# Reading the interface between a minibinder and a PPC domain protein

The starting design is a 69-residue helical minibinder, modelled against a PPC domain-containing protein from unclassified Theionarchaea. The target sequence may represent just one domain of that protein.

Target: MSNIYIFFFLLLAMKYIRDKNLVVVRLFKGEEFTESIKSLCEKEHFSSGRIQAIGAVKKAVLGYFDVQEKEYVHFECQGEVASCMGNIAQKGEDIVVHAHAVIADKNGNCKGGHIVTAEVSATIELFIDIQFELQRTFDQDTELYLLNL

Starting design: NLTPKEQEAFEIMLKALKKLSPEAMQEWLEKLKKARESGFSEEGQQDMAAVLRSNSKQFNKDMLELQKQ

Here is the predicted structure of the unmutated complex.
């Protein structure tokens, strides 16, 4: 019984504070970047915004879009999130998080790309500036869903 | 004695544990063993929680809802 009580204090989900259209977030070890932001959007009832983040990841899958093949090439990395920026928009009724990061390994070598997934290792601290409604629609030339401006 | 919030958190944890793959459960048990050896340090408890967070989207959603009640 007593061992269970110790466990409870550390099972919390992400922490965040919201002031109007600004949300400041801390993600905990083991949480996934993209899904956590989507869950926050659902909980706080917003669907569009701008993202800035720093932190650390244990397992990240990044993507590179090959314009000739019109498909992503994926690779794994881990380390310090030296930079991360992106946006949140809708694709139909779905929320899409589109973010890129530069991740530095233990030797300072950097890899960068489109975030597919990123598992938090120590923490990720991020800001979301909630924006007016944004939609993504299919673009014939790239075959990607791009912001419909 | 558990508060109602602590009881609900425990039930969320049990639900997530029941649905872990054999590989994830083995990882969780390894983290539990290490946490016991350290006297359930904060780091050890966080390592146990991280297994649930990385292997269960439902756990993450349920804990977020519980935290904001």
């Amino acid at each position: 019984m007593s061992n269970i009580y110790i466990f409870f204090f550390l099972l919390l989900a992400m922490k965040y504070i919201r002031d109007k259209n600004l949300v400041v977030v801390r993600l905990f070890k083991g949480e996934e970047f993209t899904e956590s932001i989507k869950s926050l959007c659902e909980k706080e009832h917003f669907s569009s915004g701008r993202i800035q983040a720093i932190g650390a990841v244990k397992k990240a899958v990044l993507g590179y879009f090959d314009v000739q093949e019109k498909e992503y090439v994926h690779f794994e990395c881990q380390g310090e999130v030296a930079s991360c920026m992106g946006n949140i928009a809708q694709k139909g009724e779905d929320i899409v998080v589109h973010a890129h990061a530069v991740i530095a390994d233990k030797n300072g070598n950097c890899k960068g790309g489109h975030i597919v997934t990123a598992e938090v290792s120590a923490t990720i601290e991020l800001f979301i500036d909630i924006q007016f409604e944004l939609q993504r629609t299919f673009d014939q030339d790239t075959e990607l869903y791009l912001l419909n401006l | 004695n558990l508060t109602p919030k602590e009881q609900e958190a425990f039930e969320i944890m049990l639900k997530a544990l029941k649905k872990l793959s054999p590989e994830a459960m083995q990882e969780w048990l390894e983290k539990l063993k290490k946490a016991r050896e350290s006297g359930f340090s904060e780091e050890g408890q966080q390592d146990m929680a991280a297994v649930l967070r990385s292997n269960s989207k439902q756990f993450n959603k349920d804990m977020l809802e519980l935290q904001k009640q």

All structures and effects described here come from a structure prediction model, and real binding may differ.

Binder helix 1 and the loop before it lie along the target's greasy N-terminal stretch, around F7, F8 and L11. Helix 3 crosses the target loop from F28 to E31, where binder R53 and S54 hydrogen-bond to the backbone and binder D47 forms a salt bridge with target K29. Helix 4 and the tail reach target A13, M14 and the helix carrying S39 and K43.

Each mutant is made from the working design, meaning the best one so far, and compared with it. At first this is the starting design.

## The faces that meet the target's N-terminal stretch and G30

The binder with M13→L/Q46→L is predicted to underperform the working design by a wide margin. Binder M13 rests against target F7 and L11, while Q46 only grazes target L10 and K29. The mutant cannot be placed reliably on the target, so there are no new contacts to inspect. Leucine is shorter and more branched than methionine and lacks glutamine's polar tip, but either substitution could be responsible. Neither is kept.

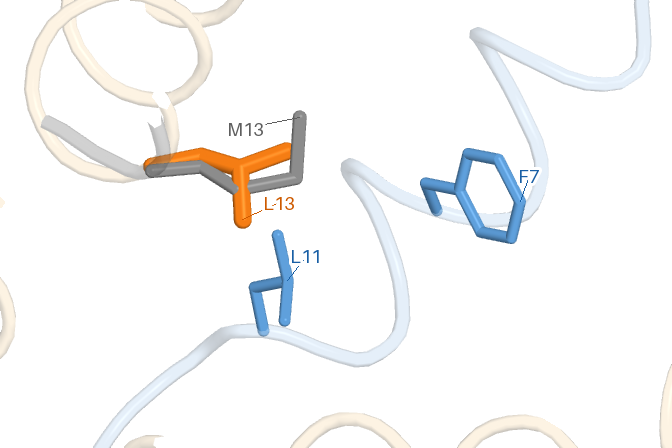
M13→L beside target F7 and L11, with the old side chain in gray, the new one in orange and target residues in blue. In every panel, a dashed line is a polar contact in that particular model; the description keeps to bonds found in a majority of the models.

Mutant S54→A behaves in the model as an equivalent binder, so serine stays. Binder S54 touches target G30 and E119 and forms a backbone-to-backbone hydrogen bond with G30. Alanine loses E119 but keeps both interactions with G30. The main chain, which the substitution leaves intact, probably matters more here than the hydroxyl.

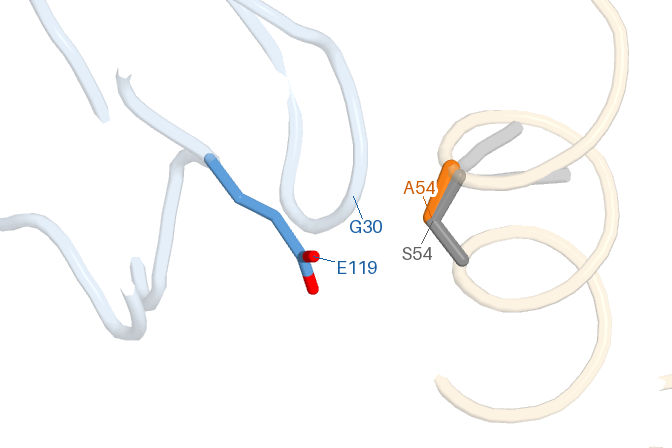
S54→A with target G30 and E119.

The predicted effect of L2→H on binding is neutral. Binder L2, in the N-terminal loop, leans on target Y5 and F8, whereas the more polar histidine meets only Y5. The leucine's contact with F8 seems to contribute little, and the working design is unchanged.

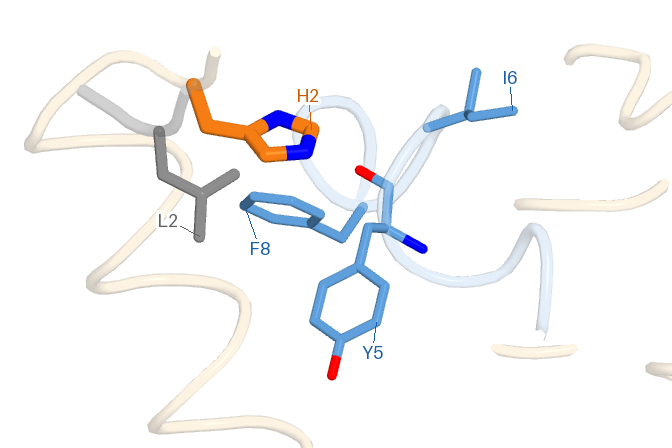
L2→H near target Y5, I6 and F8.

The computed change in binding for A49→R is a large decrease. Binder A49 sits on helix 3, just brushing target L10 and L11. With arginine, the model finds no convincing arrangement of the complex. A long, charged side chain plausibly has neither room nor a polar partner beside those leucines. Alanine is retained.

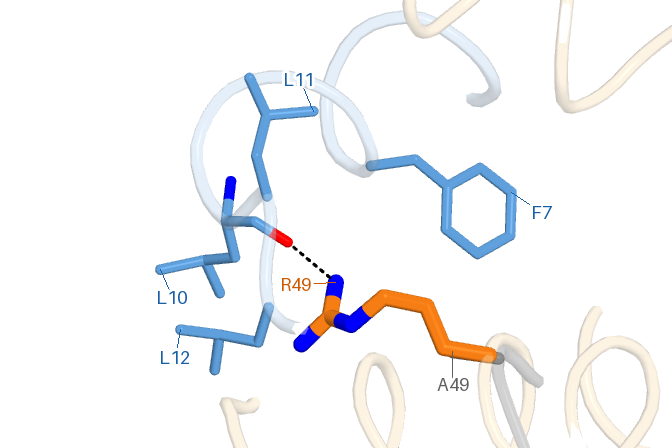
A49→R among target F7, L10, L11 and L12.

## Helix 3 and its flanks

For binding to the target, Q46→Y/N60→S is predicted to be beneficial, and this mutant becomes the working design. Where binder Q46 hardly reached target L10 and K29, tyrosine lies against F28 and K29 and hydrogen-bonds to the K29 backbone. On helix 4, binder N60 had a faint contact with target A13, and serine is similarly marginal, near A13 and E31.

Contacts also rearrange further away. Binder E6 reaches target F9, binder K61 forms a salt bridge with target E42, and binder L64 makes a backbone hydrogen bond to target K43. Binder E65 loses its salt bridge to K43, and binder K68 withdraws from target Y16 and K43. Tyrosine, offering both a broad ring and a hydroxyl, is the more obvious explanation for the gain, but no mutant separates it from the serine.

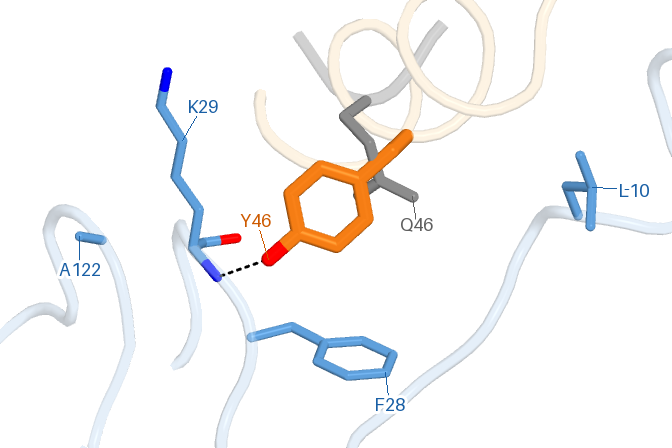
Q46→Y with target L10, F28, K29 and A122.

The binder with Q45→M is expected to match the working design. Binder Q45, on helix 3, now rests on target F7. Methionine keeps that contact and adds target I4, while binder E6 loses target F9. The extra hydrophobic contact brings no evident net advantage, and glutamine stays.

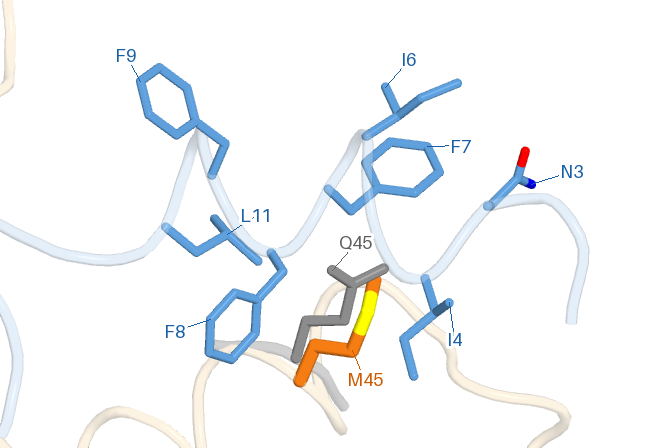
Q45→M beside target N3, I4, I6, F7, F8, F9 and L11.

Mutant F40→G is modelled as a severely compromised binder. Binder F40, in the loop before helix 3, only skims target F7, yet with glycine there the binding position becomes uncertain. So light a contact does not explain the loss. Removing the ring and freeing the backbone may instead loosen the binder's own fold. Phenylalanine is kept.

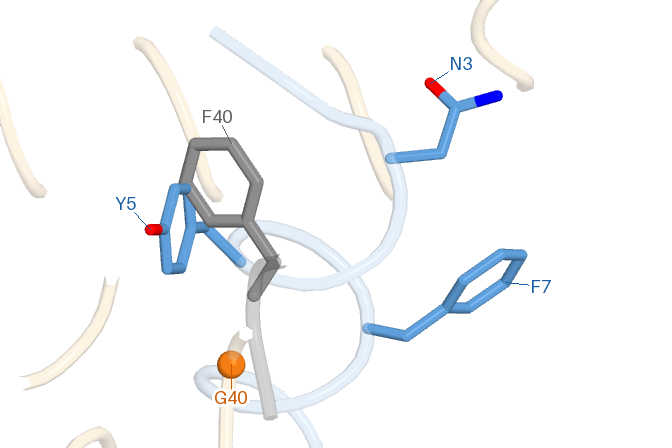
F40→G near target N3, Y5 and F7.

The predicted effect of M48→K is strongly negative. Binder M48, on helix 3, touched target F7 in the starting design but has no consistent target contact in the working design. The lysine mutant yields no dependable complex, and again the contacts give no reason. One possibility is that methionine supports the packing around helix 3, where a charge would be costly. The substitution is discarded.

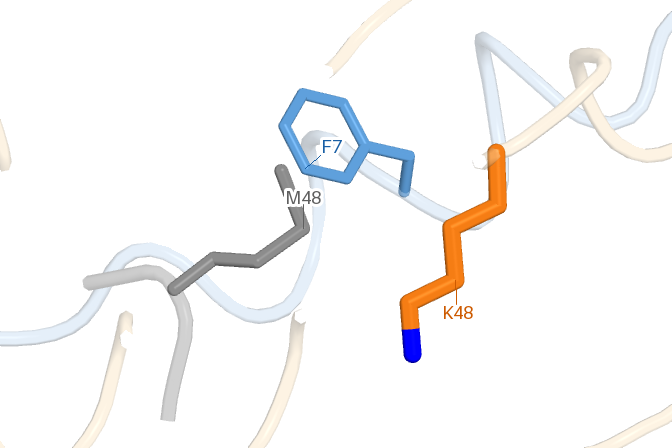
M48→K near target F7, with the mutant laid onto the earlier design's pose.

## Helix 4, helix 1 and the chain ends

For L64→Q, the computed change in binding is a steep drop. Binder L64, on helix 4, nestles against target M14, S39 and K43 and makes a backbone hydrogen bond to K43. With glutamine, the model cannot settle on a binding mode. The two side chains are of similar size, which suggests that this site wants leucine's nonpolar surface or its particular shape. Leucine remains.

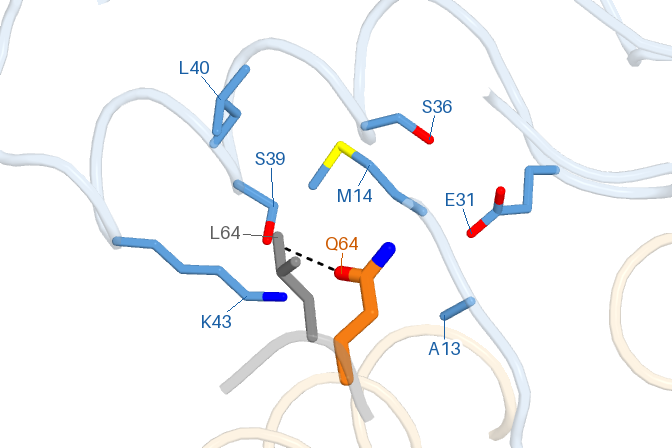
L64→Q among target A13, M14, E31, S36, S39, L40 and K43.

M13→Y is predicted to benefit binding and is carried forward. In the working design, binder M13 on helix 1 touches target F8. Tyrosine contacts F7 and L12 instead, and binder Y46 gains a hydrogen bond to the backbone of target A122. As this is a single substitution, the credit belongs to position 13. The ring may fit the hydrophobic stretch better and subtly reseat helix 3 as well.

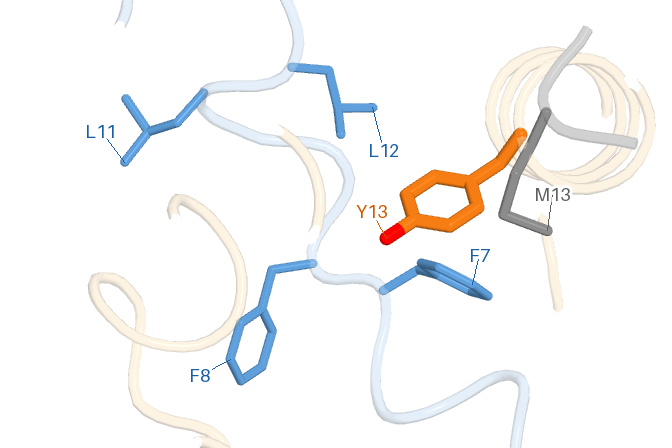
M13→Y with target F7, F8, L11 and L12.

The binder with L2→F/K68→M is predicted to fall far short of the working design. Binder L2 now contacts target I4 and F9, while K68, in the tail, is only just within reach of target K43. The mutant has no trustworthy placement on the target. Both substitutions put hydrophobic groups near the chain ends, but the old contacts do not show which one does the damage. Both are dropped.

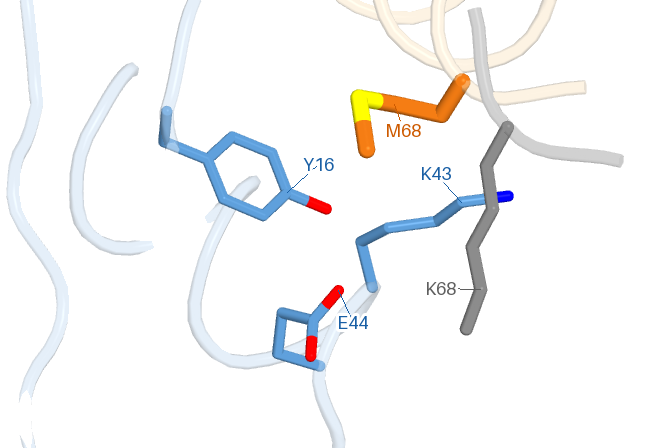
K68→M near target Y16, K43 and E44.

Mutant L2→I behaves in the model much like the working design, which stays as it is. Isoleucine trades leucine's contacts with target I4 and F9 for one with Y5, and the hydrogen bond from binder Y46 to target A122 disappears. That bond is therefore unlikely to be decisive by itself. As with histidine, position 2 can change partners at little apparent cost.

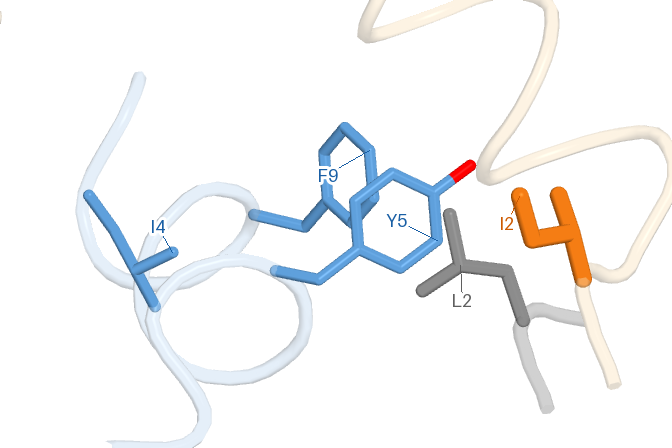
L2→I beside target I4, Y5 and F9.

The expected effect of K68→P on binding is positive, and proline joins the working design. Like the lysine it replaces, it makes only glancing contact with target K43. The new interaction comes from its neighbor, binder Q69, which hydrogen-bonds to the K43 backbone. Proline restricts backbone rotation and may hold the tail in a suitable shape. Removing a positive charge near K43 could also help.

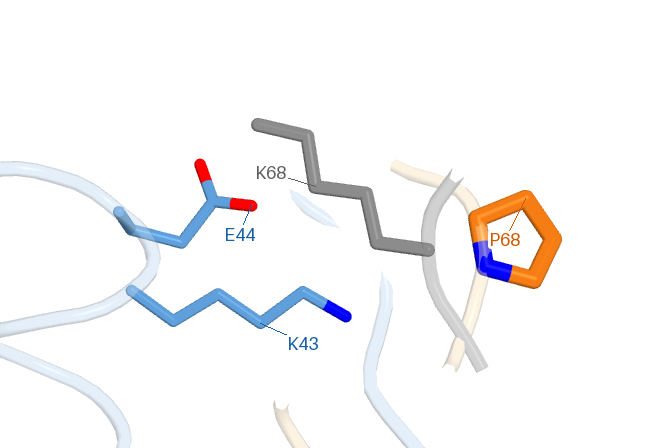
K68→P with target K43 and E44.

## Around the target's L10 to M14 loop

The computed change in binding for R53→H is a decrease, so arginine stays. Binder R53, on helix 3, hydrogen-bonds to the backbone of target L11, L12 and K29 while lying across F28, G30 and E31. Histidine keeps those surface contacts and adds A13, but of the hydrogen bonds only that to L12 survives.

Elsewhere, binder F10, F40 and M63 pick up target F8, N3 and L11, respectively, while binder Y13 and M63 lose target L12 and binder Q45 loses F8. Arginine's reach and multiple hydrogen-bond donors probably let it bridge the target's loops in a way the shorter histidine cannot.

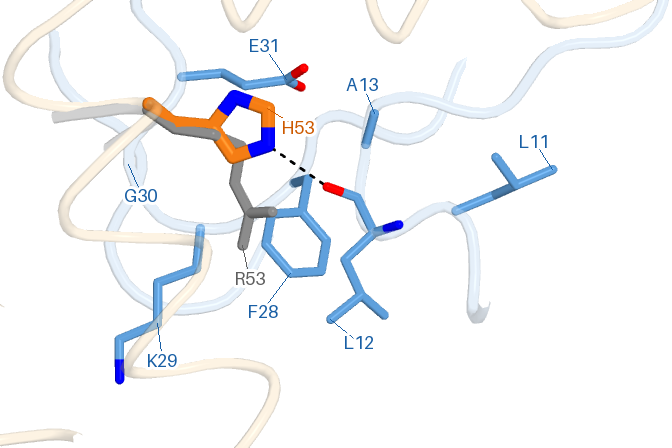
R53→H with target L11, L12, A13, F28, K29, G30 and E31.

For binding to the target, M48→F is predicted to be very harmful. Binder M48 has no lasting target contact, whereas phenylalanine reaches target L10, and binder L2 and E6 gain target F8. However, binder R53 loses its hydrogen bond to target L11, binder Q45 loses target F8, and binder L64 loses target L40. Binder K31 also comes close to the like-charged target K29.

Since lysine fared badly here too, hydrophobicity alone seems insufficient. The position may need methionine's slim, flexible and uncharged side chain, which is retained.

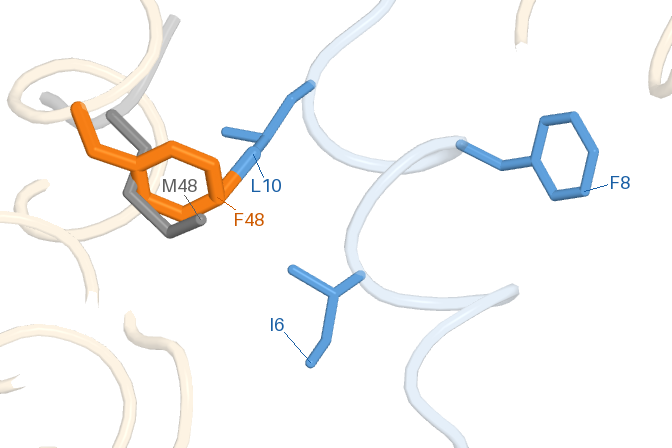
M48→F near target I6, F8 and L10.

The binder with Y13→F/L64→I is predicted to underperform the working design greatly, and its pose shifts. On helix 1, phenylalanine contacts target F9 and L10 in place of tyrosine's L12. On helix 4, isoleucine keeps target M14 and S39 and adds S36, but gives up Y16, L40 and K43, including the backbone hydrogen bond.

Binder R53 loses its bond to target L11, binder M63 moves from target L12 to L11, and binder Q45 gains target F9. Binder E65 swaps its surface contact with target K43 for a backbone hydrogen bond. Losing a hydroxyl and moving a branch point look like conservative changes, but either or both could misalign the interface. Neither is adopted.

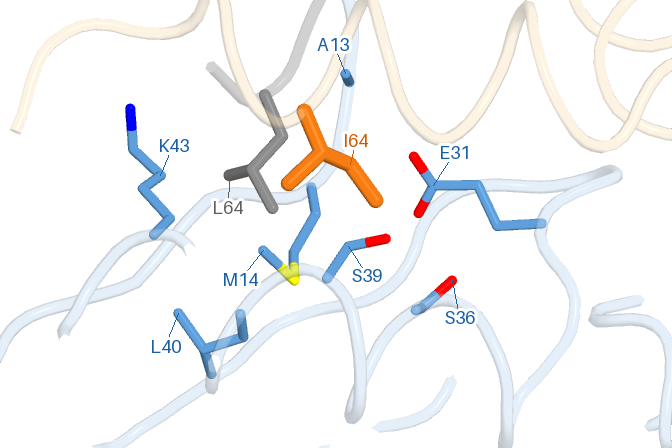
L64→I among target A13, M14, E31, S36, S39, L40 and K43.

## The whole interface

The best design overall carries M13→Y, Q46→Y, N60→S and K68→P. It is predicted to bind far better than the starting design, with a confidently modelled interface.

Final design: NLTPKEQEAFEIYLKALKKLSPEAMQEWLEKLKKARESGFSEEGQYDMAAVLRSNSKQFSKDMLELQPQ

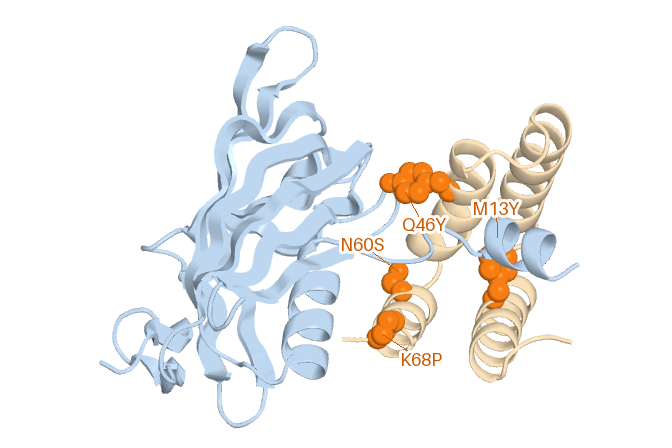
The final complex, with the target in pale blue, the binder in pale orange and side chains that differ from the start as orange spheres.

The predictions favor a binder that covers the target's hydrophobic surfaces while hydrogen-bonding to its exposed backbone. On helix 3, that means arginine at 53 to link target L11, L12 and K29. It probably also means tyrosine at 46 against target F28 and K29, although that residue arrived together with S60. On either side, the model favors tyrosine at binder position 13 by target L12, leucine at 64 between target M14 and the S39 to K43 helix, and proline at 68 beside the tail's bond to target K43. Salt bridges from binder D47 and K61 to target K29 and E42 are also present, but their importance is untested.

Binder positions 2, 45 and 54 accept the single substitutions tried with no predicted gain or loss. The predictions argue for keeping alanine at 49, phenylalanine at 40 and methionine at 48, despite how little these touch the target. The changes to avoid are a large, charged side chain at 49, glycine at 40, a charge or a ring at 48, a polar amide at 64 and a shorter hydrogen-bond donor at 53.